Researcher: The target is a bacterial DUF2007 domain-containing protein.

Target sequence: MFCPKCKSEYREGVYKCADCGVYLIDALPPKSEDDMRYVDMIEIFSTYNQGDIAFIKSVLDGEDIHYYFQDENTSKLIGVLHARLMVSVDEAARARELLQELGFL

Starting minibinder: SNYERERARAMREAFVELLRKLFEEDGLLSEEEIEKAAELLVKRYMKKGPTAKHVRMLRKKLRKDPETREMLKNLVLNLLKENQ

The two are predicted to dock like this:
Amino acid sequence: MFCPKCKSEYREGVYKCADCGVYLIDALPPKSEDDMRYVDMIEIFSTYNQGDIAFIKSVLDGEDIHYYFQDENTSKLIGVLHARLMVSVDEAARARELLQELGFL
Amino acid sequence: SNYERERARAMREAFVELLRKLFEEDGLLSEEEIEKAAELLVKRYMKKGPTAKHVRMLRKKLRKDPETREMLKNLVLNLLKENQ
Repeated sequence: MFCPKCKSEYREGVYKCADCGVYLIDALPPKSEDDMRYVDMIEIFSTYNQGDIAFIKSVLDGEDIHYYFQDENTSKLIGVLHARLMVSVDEAARARELLQELGFL
Repeated sequence: SNYERERARAMREAFVELLRKLFEEDGLLSEEEIEKAAELLVKRYMKKGPTAKHVRMLRKKLRKDPETREMLKNLVLNLLKENQ
């Protein structure tokens, strides 16, 4: 599992980057051969609902969109996660269209 | 309407298949509980855009994503507990 922000590798069973607080992904996207590059990630959606996260991940993975969820834990007492969906500027318009079709936007 | 009933039926069947797969190895849910959870999930998502196709995509995704699998297991168990 890898952090999409700092690129650190973590063993199985770890789901968040200890340094960045972002959810880990299975594999880093391949480096573009023309761009070393600025990949500006912007927030396009946020939710507390884990079912919504699962649907979004399945759809975005199916379209090969690069994304990650930034975790913002506002309370340790209830374990509620405020997850922010981060997508590159280049893919944000397409990602928003998919979320609109799912009824999340 | 007949369209809405058919859409709900298709989603229910897709959720049942997803839930059977999700809980097949640990056996935490009976068939009765799987059916109840599917009905609750249909009620949640009938008002949104997801369809039976999206539920089947999610099932396929879960094979490759153990963290999301565990997250959804816990969500479903809590959903059933809240509706007893």

Modeller: Every structure and binding effect discussed here is computed, and none is measured.

Researcher: The first round changes the binder's Met57 to Thr, in helix 3. What happens?

Modeller: It is predicted to bind far worse, so the starting design remains our reference. Met57 rests against target Val59, whereas the Thr variant has no reliable placement on the target. The shorter, more polar threonine probably cannot supply that hydrophobic contact.

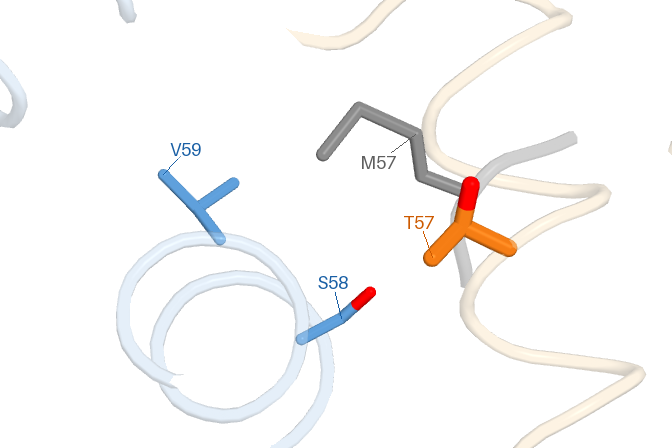
Met57 to Thr, with the old side chain in gray, the new one in orange, and target Ser58 and Val59 in blue. Each close-up shows one of several predicted models, with close polar atoms joined by dashes; the text goes by what most predictions agree on, which may be fewer bonds.

Researcher: What about His54 to Met in helix 3, with Met71 to Tyr in helix 4?

Modeller: The pair comes out far behind in the prediction. In the reference, His54 lies against target Phe55 and Leu102, and Met71 against target Gln50 and Ile53. The variant yields no trustworthy complex, and the two effects cannot be separated.

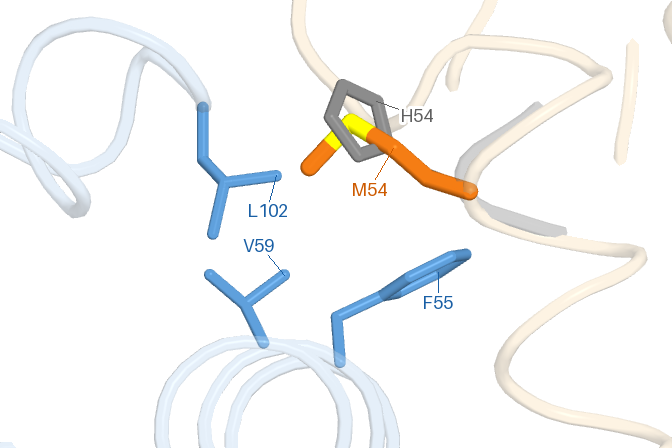
His54 to Met, overlaid on the reference pose, with target Phe55, Val59 and Leu102.

Researcher: And Gly49 to Ser, in the loop between helices 2 and 3?

Modeller: That is predicted to diminish binding sharply. Gly49 makes a backbone-to-backbone hydrogen bond with target Leu102; with serine, the binder's placement becomes uncertain. Having no side chain, glycine may permit a bend or close approach that this bond needs.

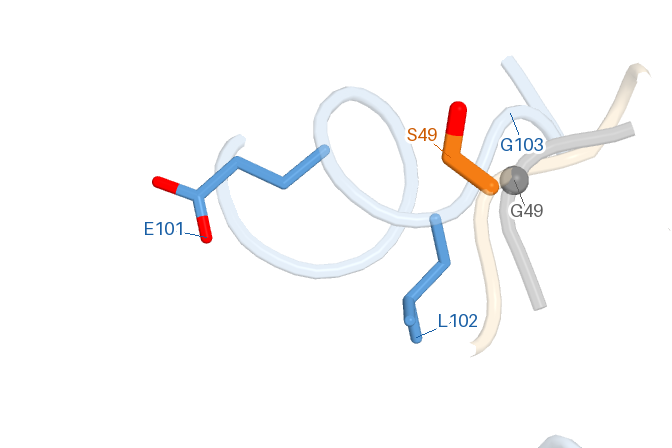
Gly49 to Ser, beside target Glu101, Leu102 and Gly103.

Researcher: How does Leu72 to Phe, in helix 4, fare?

Modeller: It is expected to be a much stronger binder and becomes the reference. Leu72 sits against target Ala54, while Phe72 only grazes target Gly51 and Ala54. Binder Asp65 loses its salt bridge to target Lys57, and binder Glu67 leaves target Tyr15. A broad ring may suit a surface of such small residues, but these light contacts do not explain so large a gain.

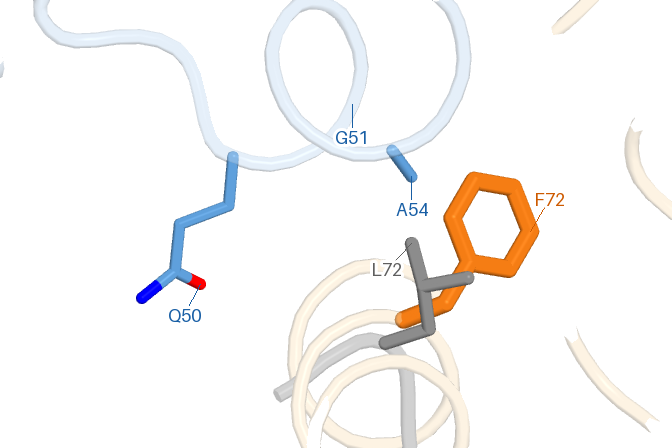
Leu72 to Phe, with target Gln50, Gly51 and Ala54.

Researcher: What does Lys61 to Glu do in helix 3?

Modeller: The prediction puts it far behind. Lys61 lies along target Lys57 and Ser58 and forms a salt bridge with target Asp61. The Glu variant finds no dependable binding position, plausibly because an attraction to that aspartate turns into repulsion.

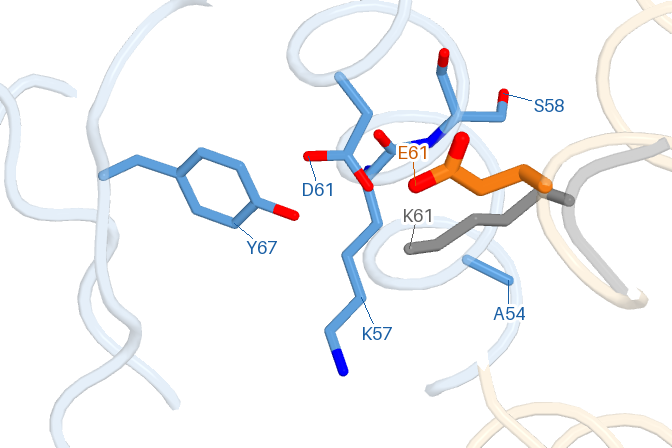
Lys61 to Glu, overlaid on the reference pose, with target Ala54, Lys57, Ser58, Asp61 and Tyr67.

Researcher: And Leu58 to Ile, in the same helix?

Modeller: It is predicted to bind much worse. Both side chains touch target Ala54 and Phe55. However, binder Phe15 loses target Phe55 and binder Met71 loses target Ala54, although binder Asp65 regains its bridge to target Lys57. Isoleucine branches closer to the backbone, which may upset the surrounding fit.

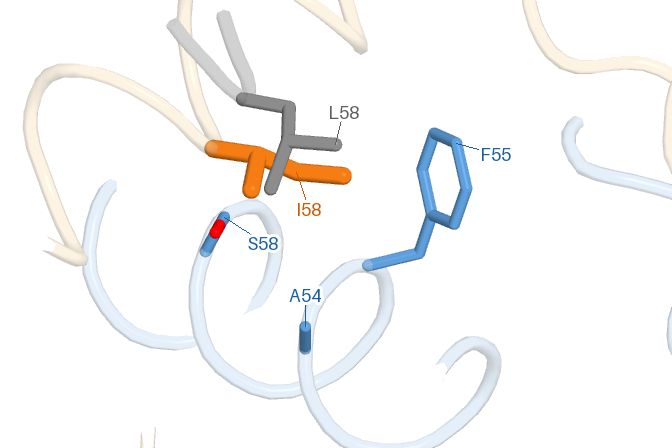
Leu58 to Ile, with target Ala54, Phe55 and Ser58.

Researcher: The next round combines Gly49 to Ser with His54 to Asp.

Modeller: That variant is expected to be a far weaker binder. With no credible complex, I cannot follow Gly49's bond to target Leu102 or His54's contacts with target Phe55 and Leu102. The serine alone is very costly in the starting design, so this says little about the aspartate.

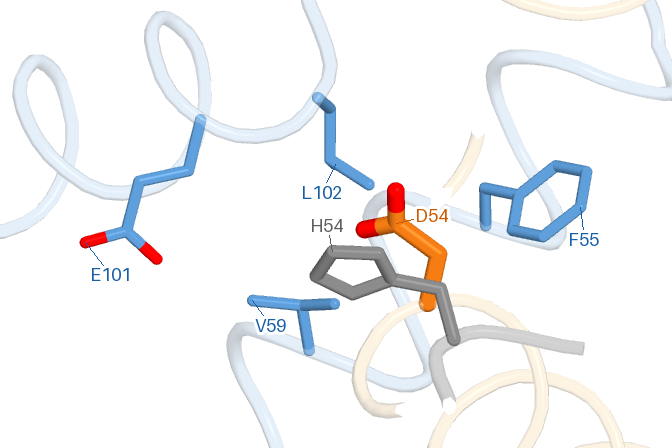
His54 to Asp, overlaid on the reference pose, with target Phe55, Val59, Glu101 and Leu102.

Researcher: What about Lys21 to Glu in helix 1, with Pro50 to Ile in the loop after helix 2?

Modeller: Together they are predicted to boost binding, and both enter the reference. Position 21 has no lasting target contact with either residue. Ile50 keeps proline's contacts with target Phe55 and Leu102 and adds target Phe104. The salt bridge to target Asp52 passes from binder Lys48 to binder Arg44, which also settles against target Asn49. Fuller coverage of the hydrophobic patch is a plausible reason, but neither mutation is tested alone.

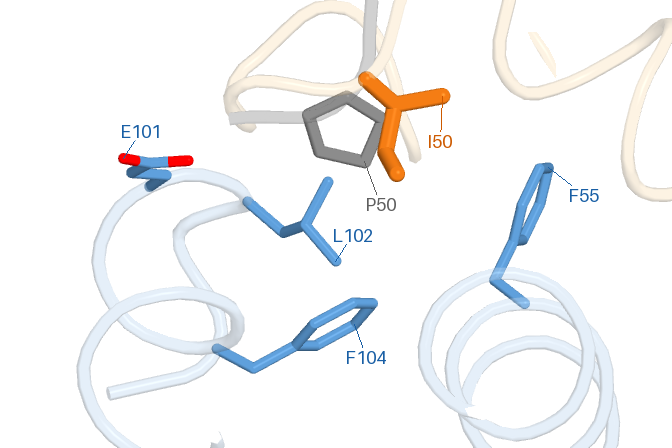
Pro50 to Ile, with target Phe55, Glu101, Leu102 and Phe104.

Researcher: And Phe15 to Arg in helix 1, together with Leu58 to Thr?

Modeller: They come out far behind in the prediction. In the reference, both binder residues touch target Phe55, and Leu58 also meets target Ala54. The variant cannot be placed with confidence. A charge and a small polar group both seem ill suited to this nonpolar surface, though either could be responsible.

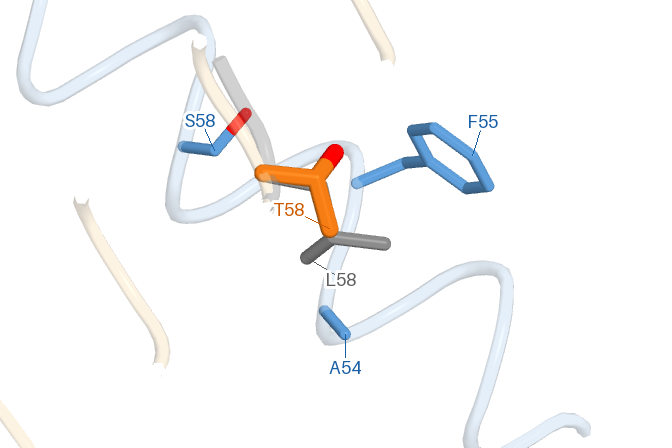
Leu58 to Thr, overlaid on the reference pose, with target Ala54, Phe55 and Ser58.

Researcher: What comes of Asp65 to Glu, in the loop before helix 4?

Modeller: Predicted binding is about the same, so the reference keeps Asp65. The aspartate has no steady target contact, while the longer glutamate forms a salt bridge with target Lys57. Binder Met57 also picks up target Ser58. The new charge pair may barely repay the cost of displacing water and restraining a flexible side chain.

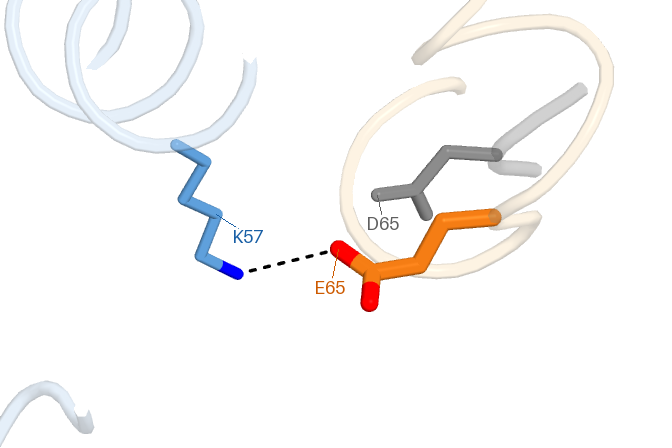
Asp65 to Glu, with target Lys57.

Researcher: How about Lys61 to Asn?

Modeller: This is expected to be a weaker binder. Asn61 touches and hydrogen-bonds to target Ser58, but gives up lysine's contact with target Lys57 and its bridge to target Asp61. Binder Thr68 loses its hydrogen bond to target Lys57 and binder Met71 leaves target Ala54, while binder Asp65 gains a bridge to that lysine. Alongside the glutamate result, this suggests that a long, positive side chain suits binder position 61.

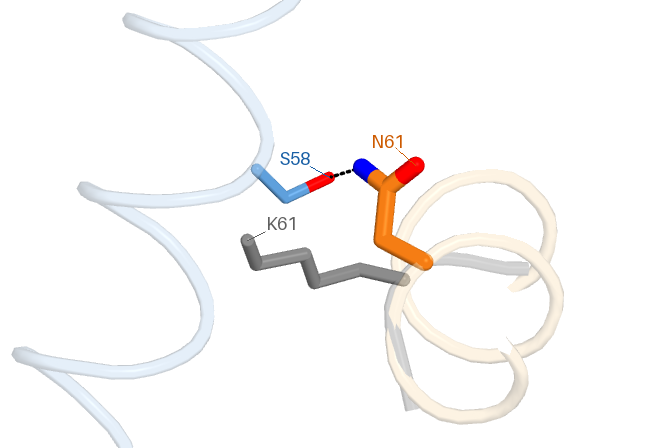
Lys61 to Asn, with the old binder overlaid on the new pose beside target Ser58.

Researcher: What does Leu75 to Trp do in helix 4?

Modeller: It comes out ahead in the prediction and is carried forward as the reference. Leucine touches only target Gln50, whereas tryptophan spans target Asn49, Gln50 and Gly51. Binder Thr68 gains packing against target Lys57, though binder Tyr45 loses a hydrogen bond to target Asn49. The wide, flat ring probably helps by covering more of the start of this target helix.

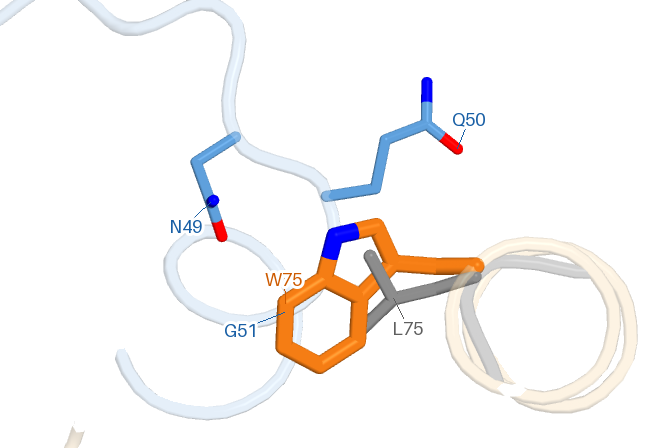
Leu75 to Trp, with target Asn49, Gln50 and Gly51.

Researcher: And from there, Trp75 to Phe?

Modeller: The two are about level in the prediction, and Trp75 stays. Phenylalanine reaches the same target residues, suggesting that an aromatic face matters more here than tryptophan's extra size or ring nitrogen.

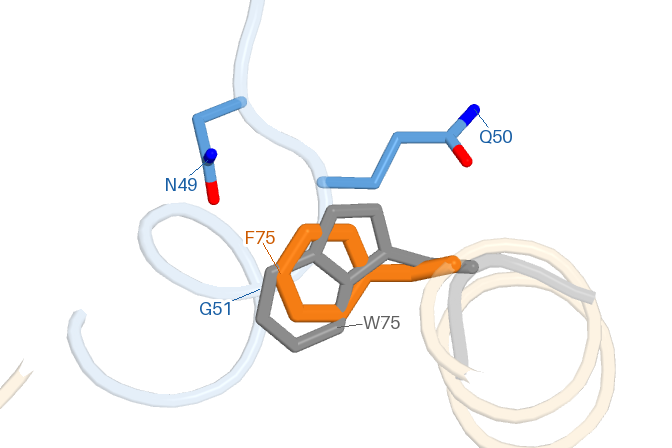
Trp75 to Phe, with target Asn49, Gln50 and Gly51.

Researcher: The next round pairs Arg44 to Leu in helix 2 with Thr68 to Met in helix 4.

Modeller: The pair is predicted to diminish binding. Arg44 touches target Asn49 and bridges to target Asp52, while Leu44 makes no lasting contact. Met68 keeps threonine's packing against target Ala54 and Lys57 but lacks its hydrogen bond to that lysine. Binder Lys61 and Met71 also lose contact with target Lys57 and Ala54, respectively. This round alone cannot assign the cost.

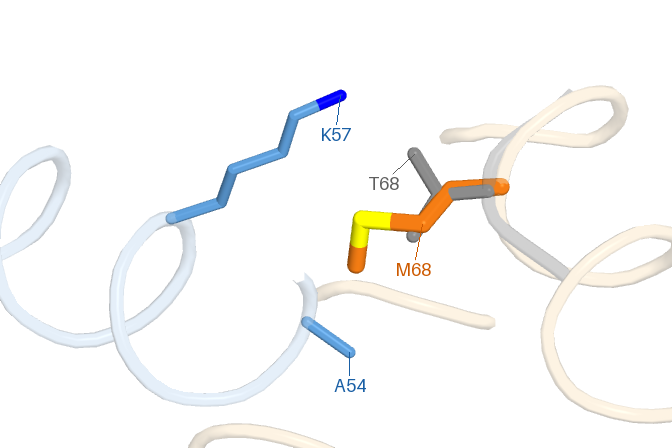
Thr68 to Met, with the old binder overlaid on the new pose beside target Ala54 and Lys57.

Researcher: What about Arg44 to Glu with Ile50 to Leu?

Modeller: Expected binding hardly changes, and the reference stands. Glu44 puts a like charge near target Asp52 in place of a salt bridge, while Leu50 preserves the contacts with target Phe55, Leu102 and Phe104. Binder Lys48 trades its hydrogen bond to the backbone of target Gly103 for simple contact. Binder Tyr45 loses target Phe104, and binder His54 loses target Phe55. The contacts do not explain why this costs so little.

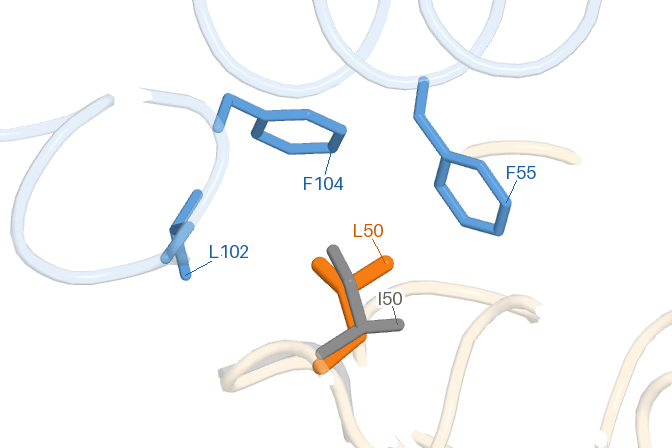
Ile50 to Leu, with target Phe55, Leu102 and Phe104.

Researcher: How does Leu58 to Lys fare?

Modeller: It is predicted to bind far worse. Lysine still touches target Ala54 and Phe55 and adds a hydrogen bond to the backbone of target Gly51. Around it, binder Met57 shifts from target Val59 to Ser58, and binder Thr68 and Met71 lose packing against target Lys57 and Ala54, although binder Asp65 and Glu67 regain their starting contacts. Burying a charge is probably costly, and the isoleucine result suggests that leucine's shape matters too.

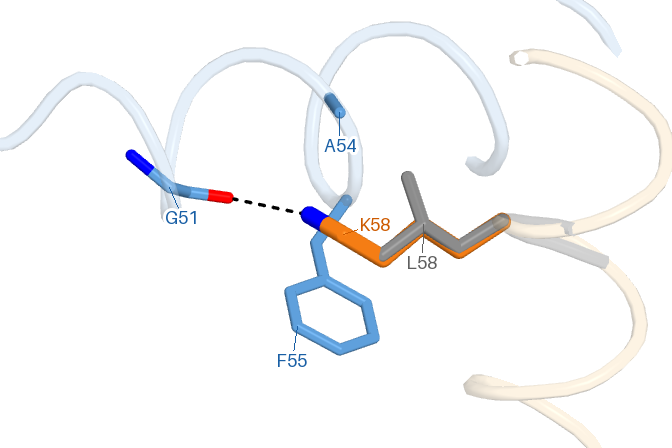
Leu58 to Lys, with the old binder overlaid on the new pose beside target Gly51, Ala54 and Phe55.

Researcher: And Arg44 to Leu on its own?

Modeller: The prediction is essentially unchanged, so the reference holds. Arginine's contacts with target Asn49 and Asp52 disappear without evident cost. That points to Thr68 to Met, alone or in combination, as the source of the earlier pair's decline.

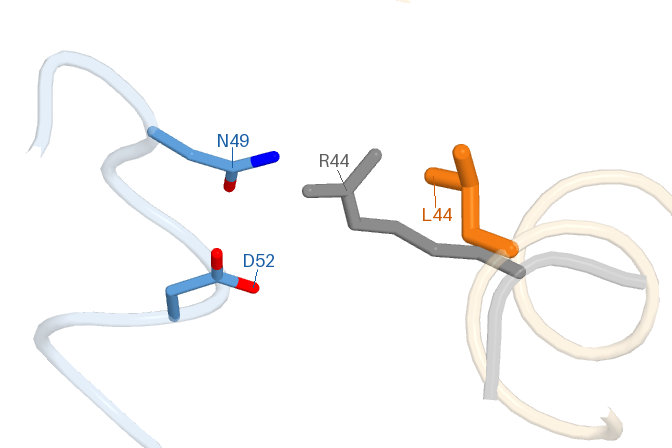
Arg44 to Leu, with target Asn49 and Asp52.

Researcher: What about Arg44 to Glu alone?

Modeller: It is predicted to bind about as well as the reference, which keeps Arg44. Glutamate replaces the salt bridge with a like charge near target Asp52. Binder Lys48 loses its hydrogen bond to target Gly103, and binder Ile50 loses target Leu102. The bridge again looks dispensable, and the similar result with Leu50 present suggests that leucine can stand in for Ile50.

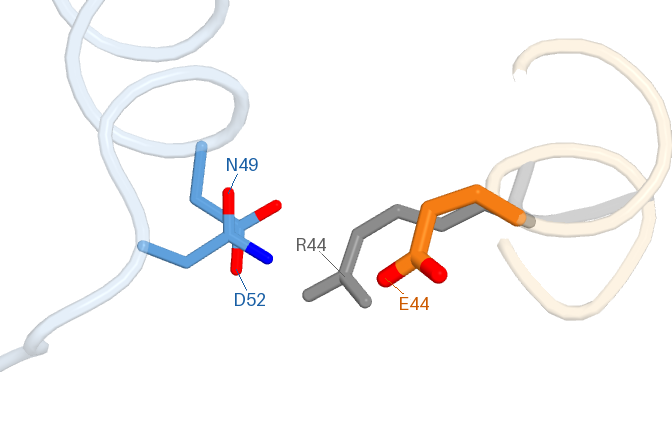
Arg44 to Glu, with target Asn49 and Asp52.

Researcher: Which design ranks best overall?

Modeller: The one carrying Lys21 to Glu, Pro50 to Ile, Leu72 to Phe and Leu75 to Trp. It is predicted to bind far better than the start, with a confidently modelled interface.

Its sequence: SNYERERARAMREAFVELLRELFEEDGLLSEEEIEKAAELLVKRYMKKGITAKHVRMLRKKLRKDPETREMFKNWVLNLLKENQ

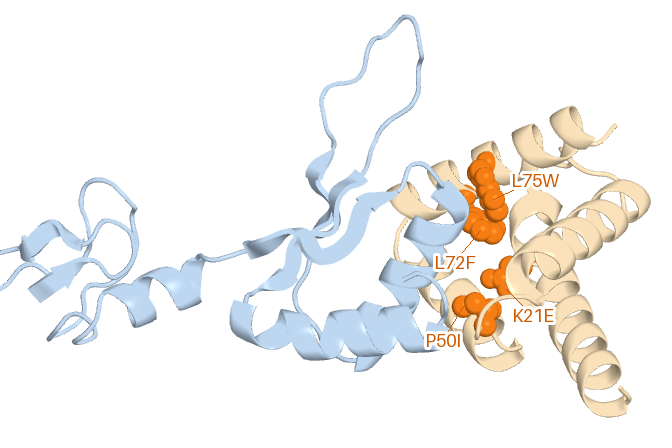
The whole final complex, with the target in pale blue, the binder in pale orange and side chains that differ from the start as orange spheres.

Researcher: So what does this target want from a binder?

Modeller: The predictions favor close-fitting, largely nonpolar cover over target Ala54, Phe55, Val59, Leu102 and Phe104. On the binder, that means leucine at 58, methionine at 57 and isoleucine or leucine at 50. Binder Phe15, Tyr45, His54 and Val55 also surround target Phe55, though their separate contributions are untested. Near target Gly51, aromatic rings are favored over leucine: phenylalanine at binder position 72, and tryptophan or phenylalanine at 75.

For polar contacts, the predictions favor binder Gly49 for its backbone bond to target Leu102, binder Lys61 opposite target Asp61, and probably binder Thr68 for its hydrogen bond to target Lys57. Salt bridges differ in value, since removing the one at binder position 44 or adding one at 65 changes little.

The binder changes to avoid, by these predictions, are adding a side chain at 49, shortening 57 to a polar residue, removing or reversing the charge at 61, and putting a charge or a branch near the backbone at 58, even when the new residue touches the same target neighbors.